Q: This site mixes oily patches with polar side chains and exposed backbone. How does a binder cover such a surface while making up for the hydrogen bonds to water it displaces? The target is a putative restriction endonuclease domain-containing protein from Gammaproteobacteria, and the design is a three-helix minibinder of 66 residues.

Target: MNVIPQKYFISVIEWHKMGEHHIFQPEMRLELIEGEIIKMSPIGFLHAECVTRLNHLFVPQVVGVAKVSVQNPIQLSDFSEPEPDLVLLRPSPQLYQKGHPTPADILLLIEVSDTTVKYDRHRKIPLYAREGIVESWLVNLEAKQVEVYLNPTTASYAKVTITTRHDTLIPSQLPLVKIPLAEIFS

Starting binder: DDMRDIERFLRFFARRGFRDARRLWDRFDRLKRAYRNGRYRDYYRLRYEFIDDYNEAYLDYLRRRR

Computed backbone of the complex, before any changes:
């Protein structure tokens, strides 16, 4: 009988202690996913421009109704603290003061994928659904498409829509916000 | 790295000659020092505040263009 060693899964509390003790170099892009430390790909030029463009598209339309968070951690669970590219948050006087945002704070989560679309689609999106993120977008830079995920369940999102350059996206929790796909990829 | 993303936001204003660019660069320098000094909670708080400040400056930029 072979004994297979067990993985030790890192909690968010332990993850924060590692950060406080400077265990990792500042330039490393790391996130905690289901207790595992994941090294993210370097941010390419097209990815960075897309995130900036998305921020500029959302900010004027969400004044007073949402906060835009860019590439900041969320505490998804006790064992997951990803850094999504862009998040729309419910406004709150205590936002950021009591720690990182949680799923209850999140109106929309956006991941921008250049070279990691398969990982984002098959690992991160289902995780967001399981943890109750109401709506997630996966922006596929190579295909110039946005995958819109709605109706989270314990396994995945029950509704998936693949959009094209002629569509206008309207977040389900922010019905006055209109994001033309052409503006995302221009 | 996280600092490169924030620097990219600042370069948007520098290219457009926006008056708040110096103030945002000063806040970015403070953010870099917090990150280097291992003040993990201060770093993320300052990062959240920087994005808010950036977005307010962007809204002012848009209002002045109308």
């Amino acid at each position: 009988m072979n004994v297979i060693p067990q993985k030790y899964f890192i909690s968010v509390i332990e993850w924060h202690k590692m950060g406080e003790h400077h265990i990792f170099q500042p330039e490393m892009r790391l996130e905690l996913i289901e207790g595992e430390i994941i090294k993210m790909s370097p941010i390419g030029f097209l990815h960075a421009e897309c995130v900036t463009r998305l921020n500029h598209l959302f900010v004027p339309q969400v004044v007073g109704v949402a906060k835009v968070s860019v590439q900041n951690p969320i505490q998804l669970s006790d064992f997951s603290e990803p850094e999504p590219d862009l998040v729309l948050l419910r406004p709150s006087p205590q936002l950021y003061q009591k720690g990182h945002p949680t799923p209850a704070d999140i109106l929309l989560l956006i991941e921008v994928s250049d070279t990691t679309v398969k990982y984002d689609r098959h690992r991160k999106i289902p995780l967001y659904a399981r943890e109750g993120i109401v709506e997630s977008w996966l922006v596929n830079l190579e295909a110039k498409q946005v995958e819109v995920y709605l109706n989270p369940t314990t396994a995945s999102y029950a509704k998936v829509t693949i959009t094209t350059r002629h569509d206008t996206l309207i977040p389900s929790q922010l019905p006055l916000v209109k994001i033309p796909l052409a503006e995302i990829f221009s | 790295d996280d600092m490169r993303d924030i620097e990219r936001f600042l370069r948007f204003f520098a290219r457009r000659g926006f008056r708040d660019a110096r103030r945002l660069w000063d806040r970015f320098d403070r953010l870099k020092r917090a990150y280097r000094n291992g003040r993990y909670r201060d770093y993320y708080r300052l990062r959240y505040e920087f994005i808010d400040d950036y977005n307010e400056a962007y809204l002012d930029y848009l209002r002045r263009r109308r």

A: Shape and polarity have to be matched position by position. Every structure here is computed, and the effect of each substitution is inferred from those models, not measured. Each mutant is compared with the template, meaning the best design so far, and substitutions are always in the binder.

Q: Binder R47, in the third helix, hydrogen-bonds to target N72 and the backbone of Q71. Would R47->Y make the binder better?

A: Probably not; it looks far worse. No reliable pose emerges. A rigid, neutral ring presumably cannot reach these polar groups as a flexible cation does.

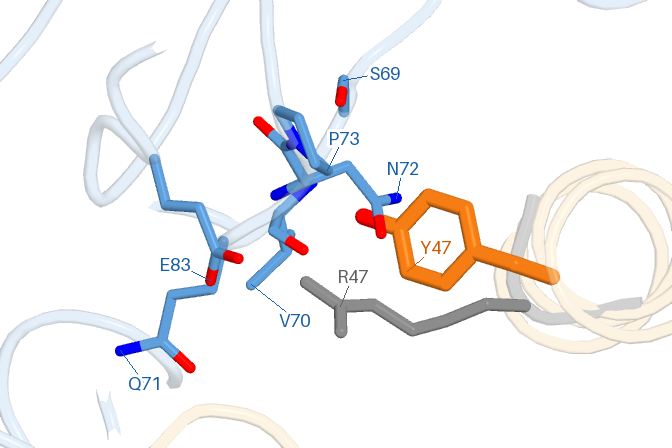
R47->Y overlaid on the template's pose near target Q71 and N72, with the old side chain gray, the new one orange and target residues blue. In every panel, a dashed line is a polar contact in that particular model; some don't hold up in repeat predictions, and the text doesn't count them.

Q: Binder R36, in the second helix, has no consistent partner on the target. Claim: R36->V improves predicted binding. Agree or disagree?

A: Disagree; it is predicted to bind worse. The binder docks differently, with the valine grazing target T154. The contacts don't explain the loss, though valine is a poor helix former.

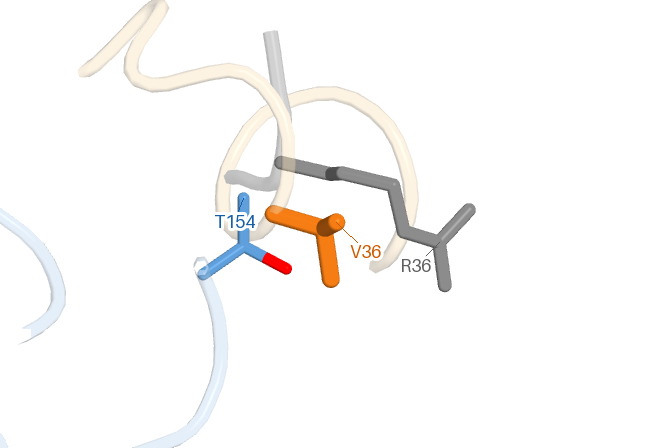
R36->V near target T154, with the template overlaid on the new pose.

Q: Binder Y48 rests against target N72 and Y96 and hydrogen-bonds to H100 and the P73 backbone. Is Y48->F likely to gain or lose affinity?

A: Likely to gain, and this becomes the template. The ring now lies against target S69, L95 and Y96. Losing the hydroxyl may free it to settle into a more hydrophobic spot. Elsewhere, binder R41 gains a salt bridge with target E20, and binder R4 and Y44 gain hydrogen bonds.

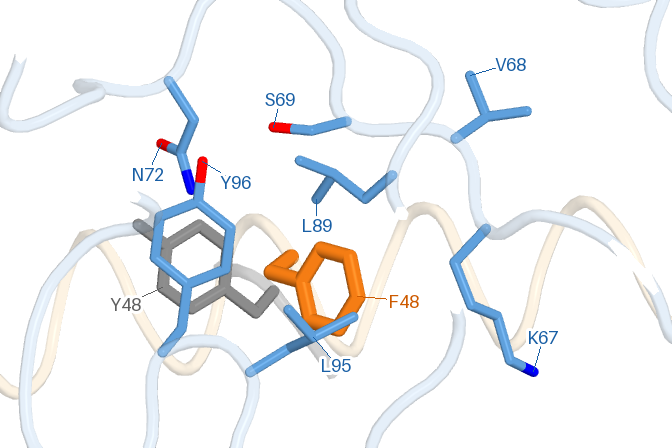
Y48->F among target S69, N72, L95 and Y96.

Q: Binder F9, in the first helix, touches target T52, N55 and V70, while binder Y54 hydrogen-bonds to target H56. Would F9->Y + Y54->D help?

A: Probably not; it looks worse. The pose shifts, and neither new residue keeps a steady contact. The added hydroxyl may fit poorly, or aspartate may be too short to reach target H56.

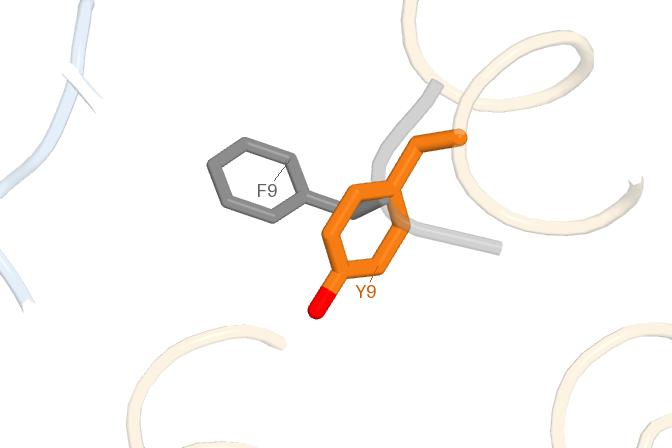
F9->Y with the template overlaid on the new pose, and no target residue close enough to draw.

Q: Binder Y54 also leans its ring on target H56, and binder L59 sits against target V59, P60 and V63. Claim: Y54->F + L59->A is a better binder in the models. Agree?

A: Disagree; it is predicted to be far worse, with no dependable pose. The pair removes a hydrogen-bonding group and most of a hydrophobic side chain, and either could be responsible.

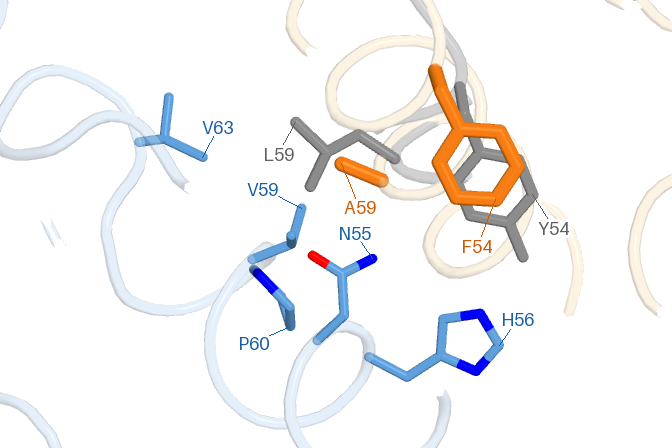
Y54->F + L59->A overlaid on the template's pose near target H56, V59, P60 and V63.

Q: Binder G38, in a loop, makes a backbone hydrogen bond to target H22, and binder I51 touches target V70. Is G38->Y + I51->Q likely to gain or lose affinity?

A: Likely to lose. The tyrosine meets target H22 without that bond, and the glutamine still touches target V70. The loop may need glycine's flexibility, or an amide may suit valine less well than isoleucine does.

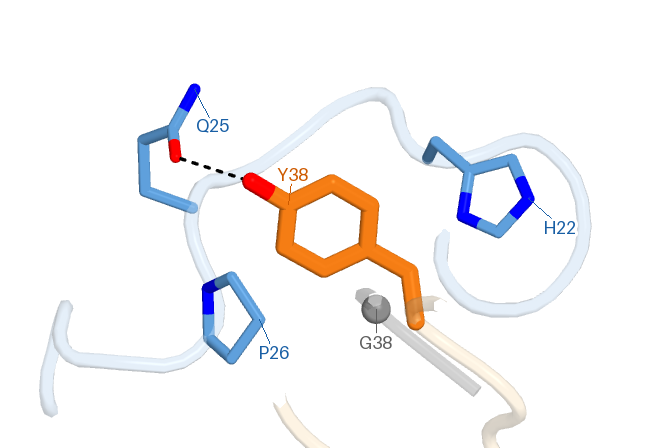
G38->Y beside target H22, Q25 and P26.

Q: In this template, binder R47 hydrogen-bonds to target Q71 and the V70 backbone, and binder L59 still covers target V59, P60 and V63. Would R47->K + L59->V make the binder better?

A: Probably, yes, and both carry forward. Lysine keeps a bond to the target's Q71 backbone and lies along N72, while valine still meets target V59 and V63. Binder D2 also moves away from the like-charged target E83. Each substitution preserves its position's chemistry in a smaller side chain, which may ease the fit, but neither can be credited alone.

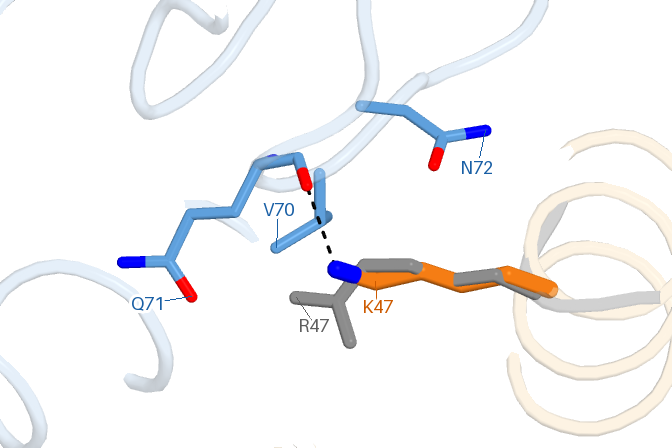
R47->K beside target V70, Q71 and N72.

Q: Binder F9 touches target T52, N55 and V70, and binder D52 forms a salt bridge with target K67. Claim: F9->G + D52->E improves predicted binding. Agree?

A: Disagree; it is expected to bind worse. In an altered pose, the glycine only brushes target P5 and the glutamate has no steady partner. Glycine removes the ring and may loosen the helix, which could obscure any effect of the longer acid.

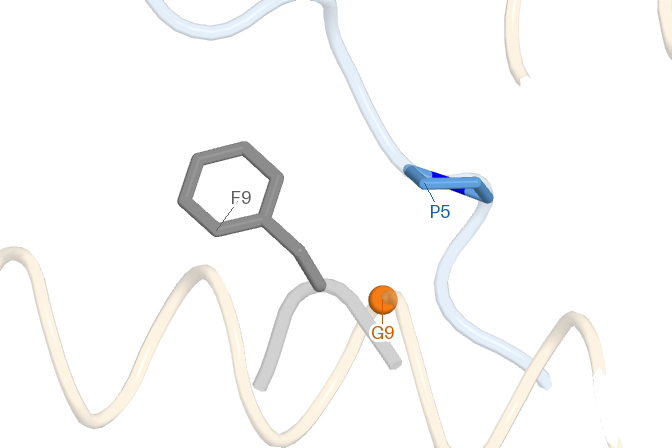
F9->G near target P5, with the template overlaid on the new pose.

Q: Binder F12 lies against target H56, and binder K47 bonds to the target's Q71 backbone. Is F12->Y + K47->L likely to gain or lose affinity?

A: Likely to lose a great deal. The binder docks elsewhere, with the leucine on target M18 and the tyrosine just reaching target V3. Leucine cannot donate a side-chain hydrogen bond, a plausible cause, although the other substitution may contribute.

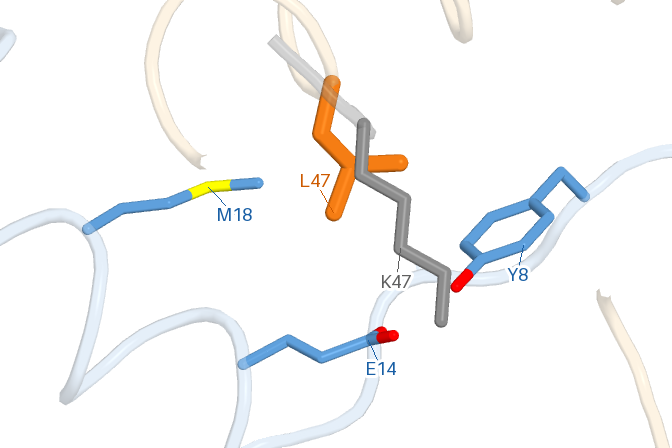
K47->L near target Y8, E14 and M18, with the template overlaid on the new pose.

Q: Binder R8 rests on target F45 and A48, and binder F48 on target K67, S69, L95 and Y96. Would R8->V + F48->M be an improvement?

A: Probably not; it looks far worse. The valine touches target A48 and T52, while the methionine keeps target S69 and Y96 but loses K67 and L95. Binder R45 also leaves target Y96 and Q97. A flexible chain may fill this spot less well than a flat ring, though the valine could share the blame.

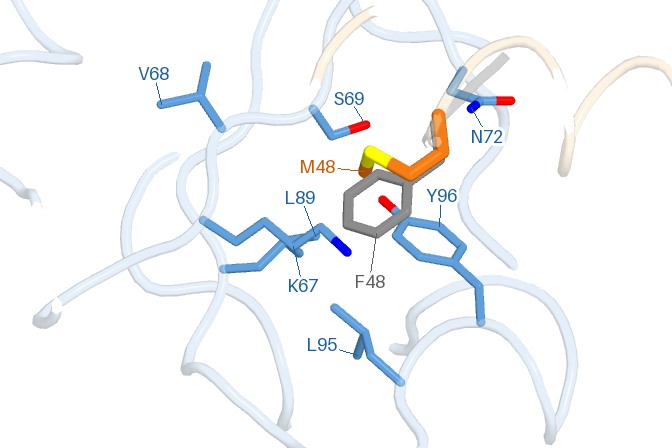
F48->M among target K67, S69, L95 and Y96.

Q: Binder Y35 sits on target P26 and hydrogen-bonds to the P26 and E27 backbone. Binder N55 bonds to the target's own N55 and touches target V59. Claim: Y35->S + N55->Q is predicted to bind better. Agree?

A: Disagree; the prediction is far worse. Glutamine keeps the asparagine's contacts and adds a bond to the target's V68 backbone, but serine hardly reaches target P26. Losing the tyrosine may be the cost, or the longer amide may displace the helix, since binder V59 loses contact with target V59.

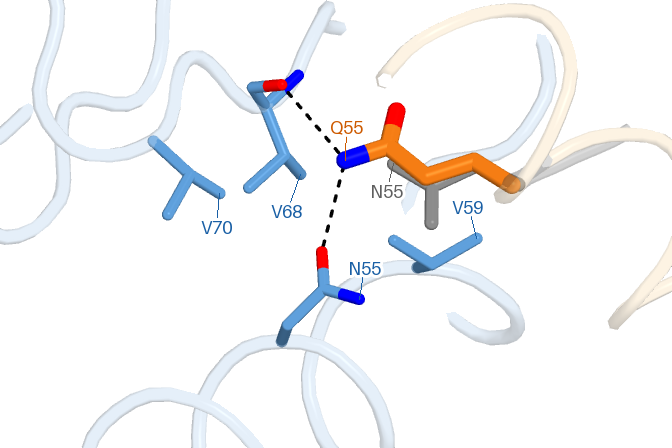
N55->Q among target N55, V59, V68 and V70.

Q: Take binder N55 alone, with its contacts to target N55 and V59. Is N55->S likely to gain or lose affinity?

A: Likely to lose heavily, and the model finds no convincing pose. Serine is polar but shorter, which suggests that the reach and geometry of the amide matter.

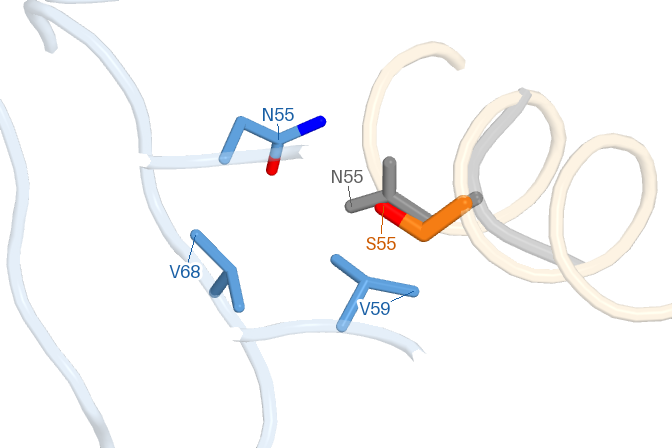
N55->S overlaid on the template's pose near target N55, V59 and V68.

Q: Binder D52 pairs with target K67, and binder N55 with target N55. Would D52->Q + N55->L make the binder better?

A: Probably not; it looks far worse, again without a trustworthy pose. Glutamine lacks the charge for a salt bridge, and leucine has roughly asparagine's shape without its hydrogen bonding. Either loss might be enough.

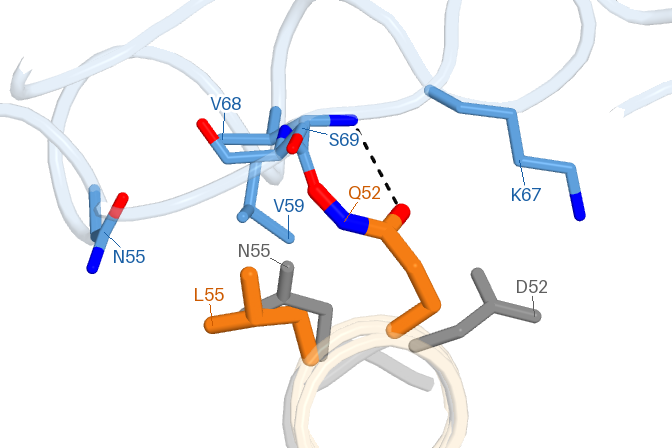
D52->Q + N55->L with target N55, V59 and K67.

Q: Binder K47 bonds to the target's Q71 backbone, and binder L62 rests on target P60. Claim: K47->E + L62->V raises predicted affinity. Agree?

A: Disagree; predicted binding is far worse, and the placement is uncertain. A carboxylate cannot donate to a backbone carbonyl, which fits the tyrosine and leucine results at this position. The shorter valine might also miss target P60.

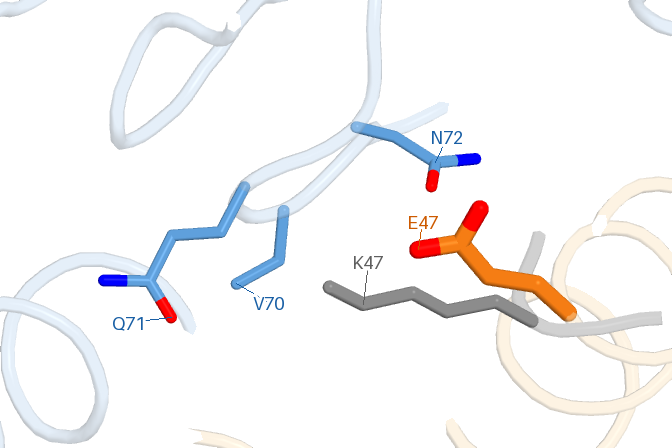
K47->E overlaid on the template's pose near target V70, Q71 and N72.

Q: Binder R63, near the end of the third helix, only skims target V63. Is R63->Y likely to gain or lose affinity?

A: Likely to lose a lot, with no reliable pose. So slight a contact doesn't explain the result.

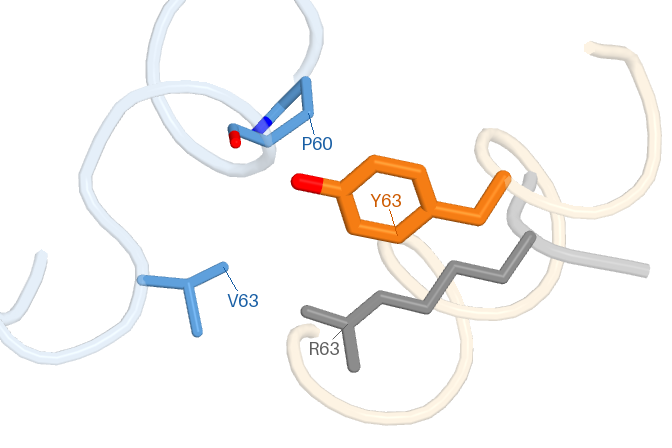
R63->Y overlaid on the template's pose near target P60 and V63.

Q: Binder Y44 lies against target N72, P73 and H100, with a backbone hydrogen bond to N72. Binder Y58 touches target H56. Would Y44->N + Y58->L help?

A: Probably not; it looks far worse. The asparagine retains only target P73, while the leucine meets target H56 and V59. The shrunken contact at binder position 44 is a plausible cause, but both rings go at once.

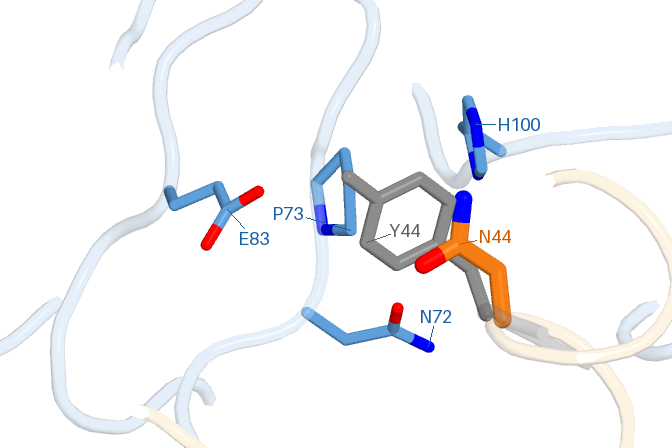
Y44->N among target N72, P73, E83 and H100.

Q: Binder D5, in the first helix, makes only glancing contact with target I43, A48 and Q71, and binder Y58 rests on target H56. Claim: D5->N + Y58->F is a better binder in the models. Agree?

A: Agree, it is predicted to bind better, and both join the template. The asparagine hydrogen-bonds to target T52, Q71 and the A48 backbone, and nestles against V51. The phenylalanine keeps target H56 and adds P60. An amide can donate as well as accept, and is cheaper to bury than a carboxylate, while a ring without its hydroxyl may suit the proline. Either substitution could supply the gain.

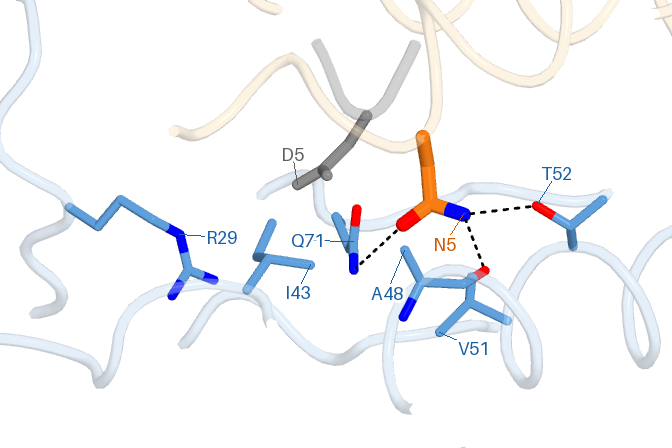
D5->N among target A48, V51, T52 and Q71.

Q: Binder D1 skirts target R29 and I43. Binder R4 bonds to the target's I43 backbone and lies against I43 and A48. Is D1->E + R4->F likely to gain or lose affinity?

A: Likely to lose. The glutamate bonds to the target's I43 backbone, but the phenylalanine finds no steady partner, and binder N5 loses its bonds to target A48 and T52. The arginine may have helped hold this end of the helix in place.

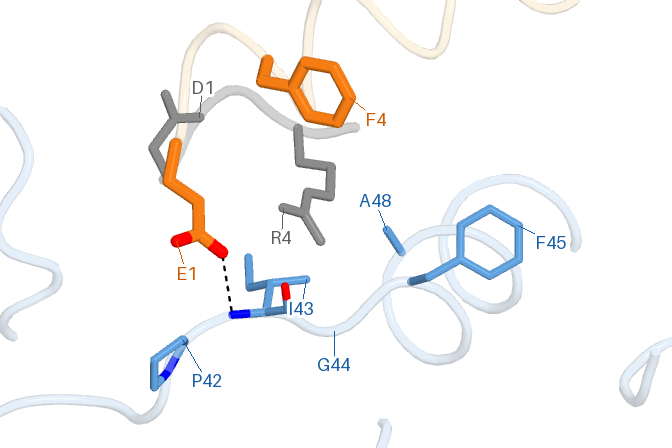
D1->E + R4->F near target I43, G44, F45 and A48.

Q: Which design comes out best overall?

A: The one carrying D5->N + R47->K + Y48->F + Y58->F + L59->V. It is predicted to bind far better than the start, and its modelled interface is confident.

Final binder: DDMRNIERFLRFFARRGFRDARRLWDRFDRLKRAYRNGRYRDYYRLKFEFIDDYNEAFVDYLRRRR

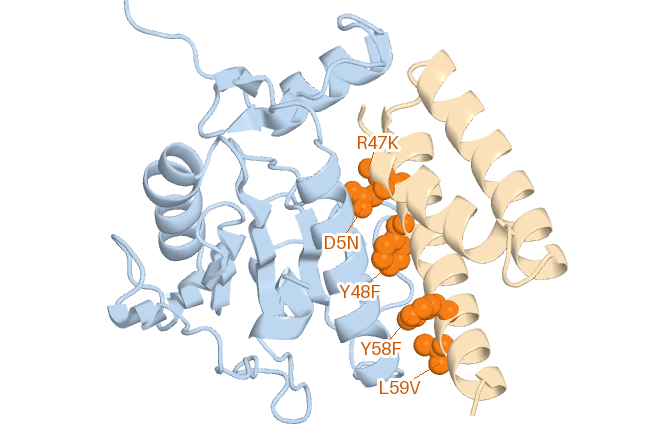
The final complex, with the target pale blue, the binder pale orange and the side chains that differ from the start as orange spheres.

Q: What does this target want from a binder?

A: The predictions favor a third helix that interleaves hydrophobic side chains with well-placed polar ones. The clearest evidence, from single substitutions, supports phenylalanine over tyrosine at binder 48, against target L95 and Y96; asparagine over serine at binder 55, facing target N55; and a flexible cation over tyrosine at binder 47, by the target's Q71 backbone.

Paired substitutions give less certain support to the rest. On the binder, they favor aromatic rings at 35, 44, 54 and 58, hydrophobic residues at 51, 59 and 62, and aspartate at 52 opposite target K67. In the first helix, they favor R4, N5 and F9, running along the target from I43 to N55.

The models argue against stripping the hydrogen-bond donor from binder 47, replacing interface rings with small residues, and assuming that arginines with little target contact, such as binder R36 and R63, are free to change. The substitutions carried forward are all conservative, but even a near match can disturb this predicted fit.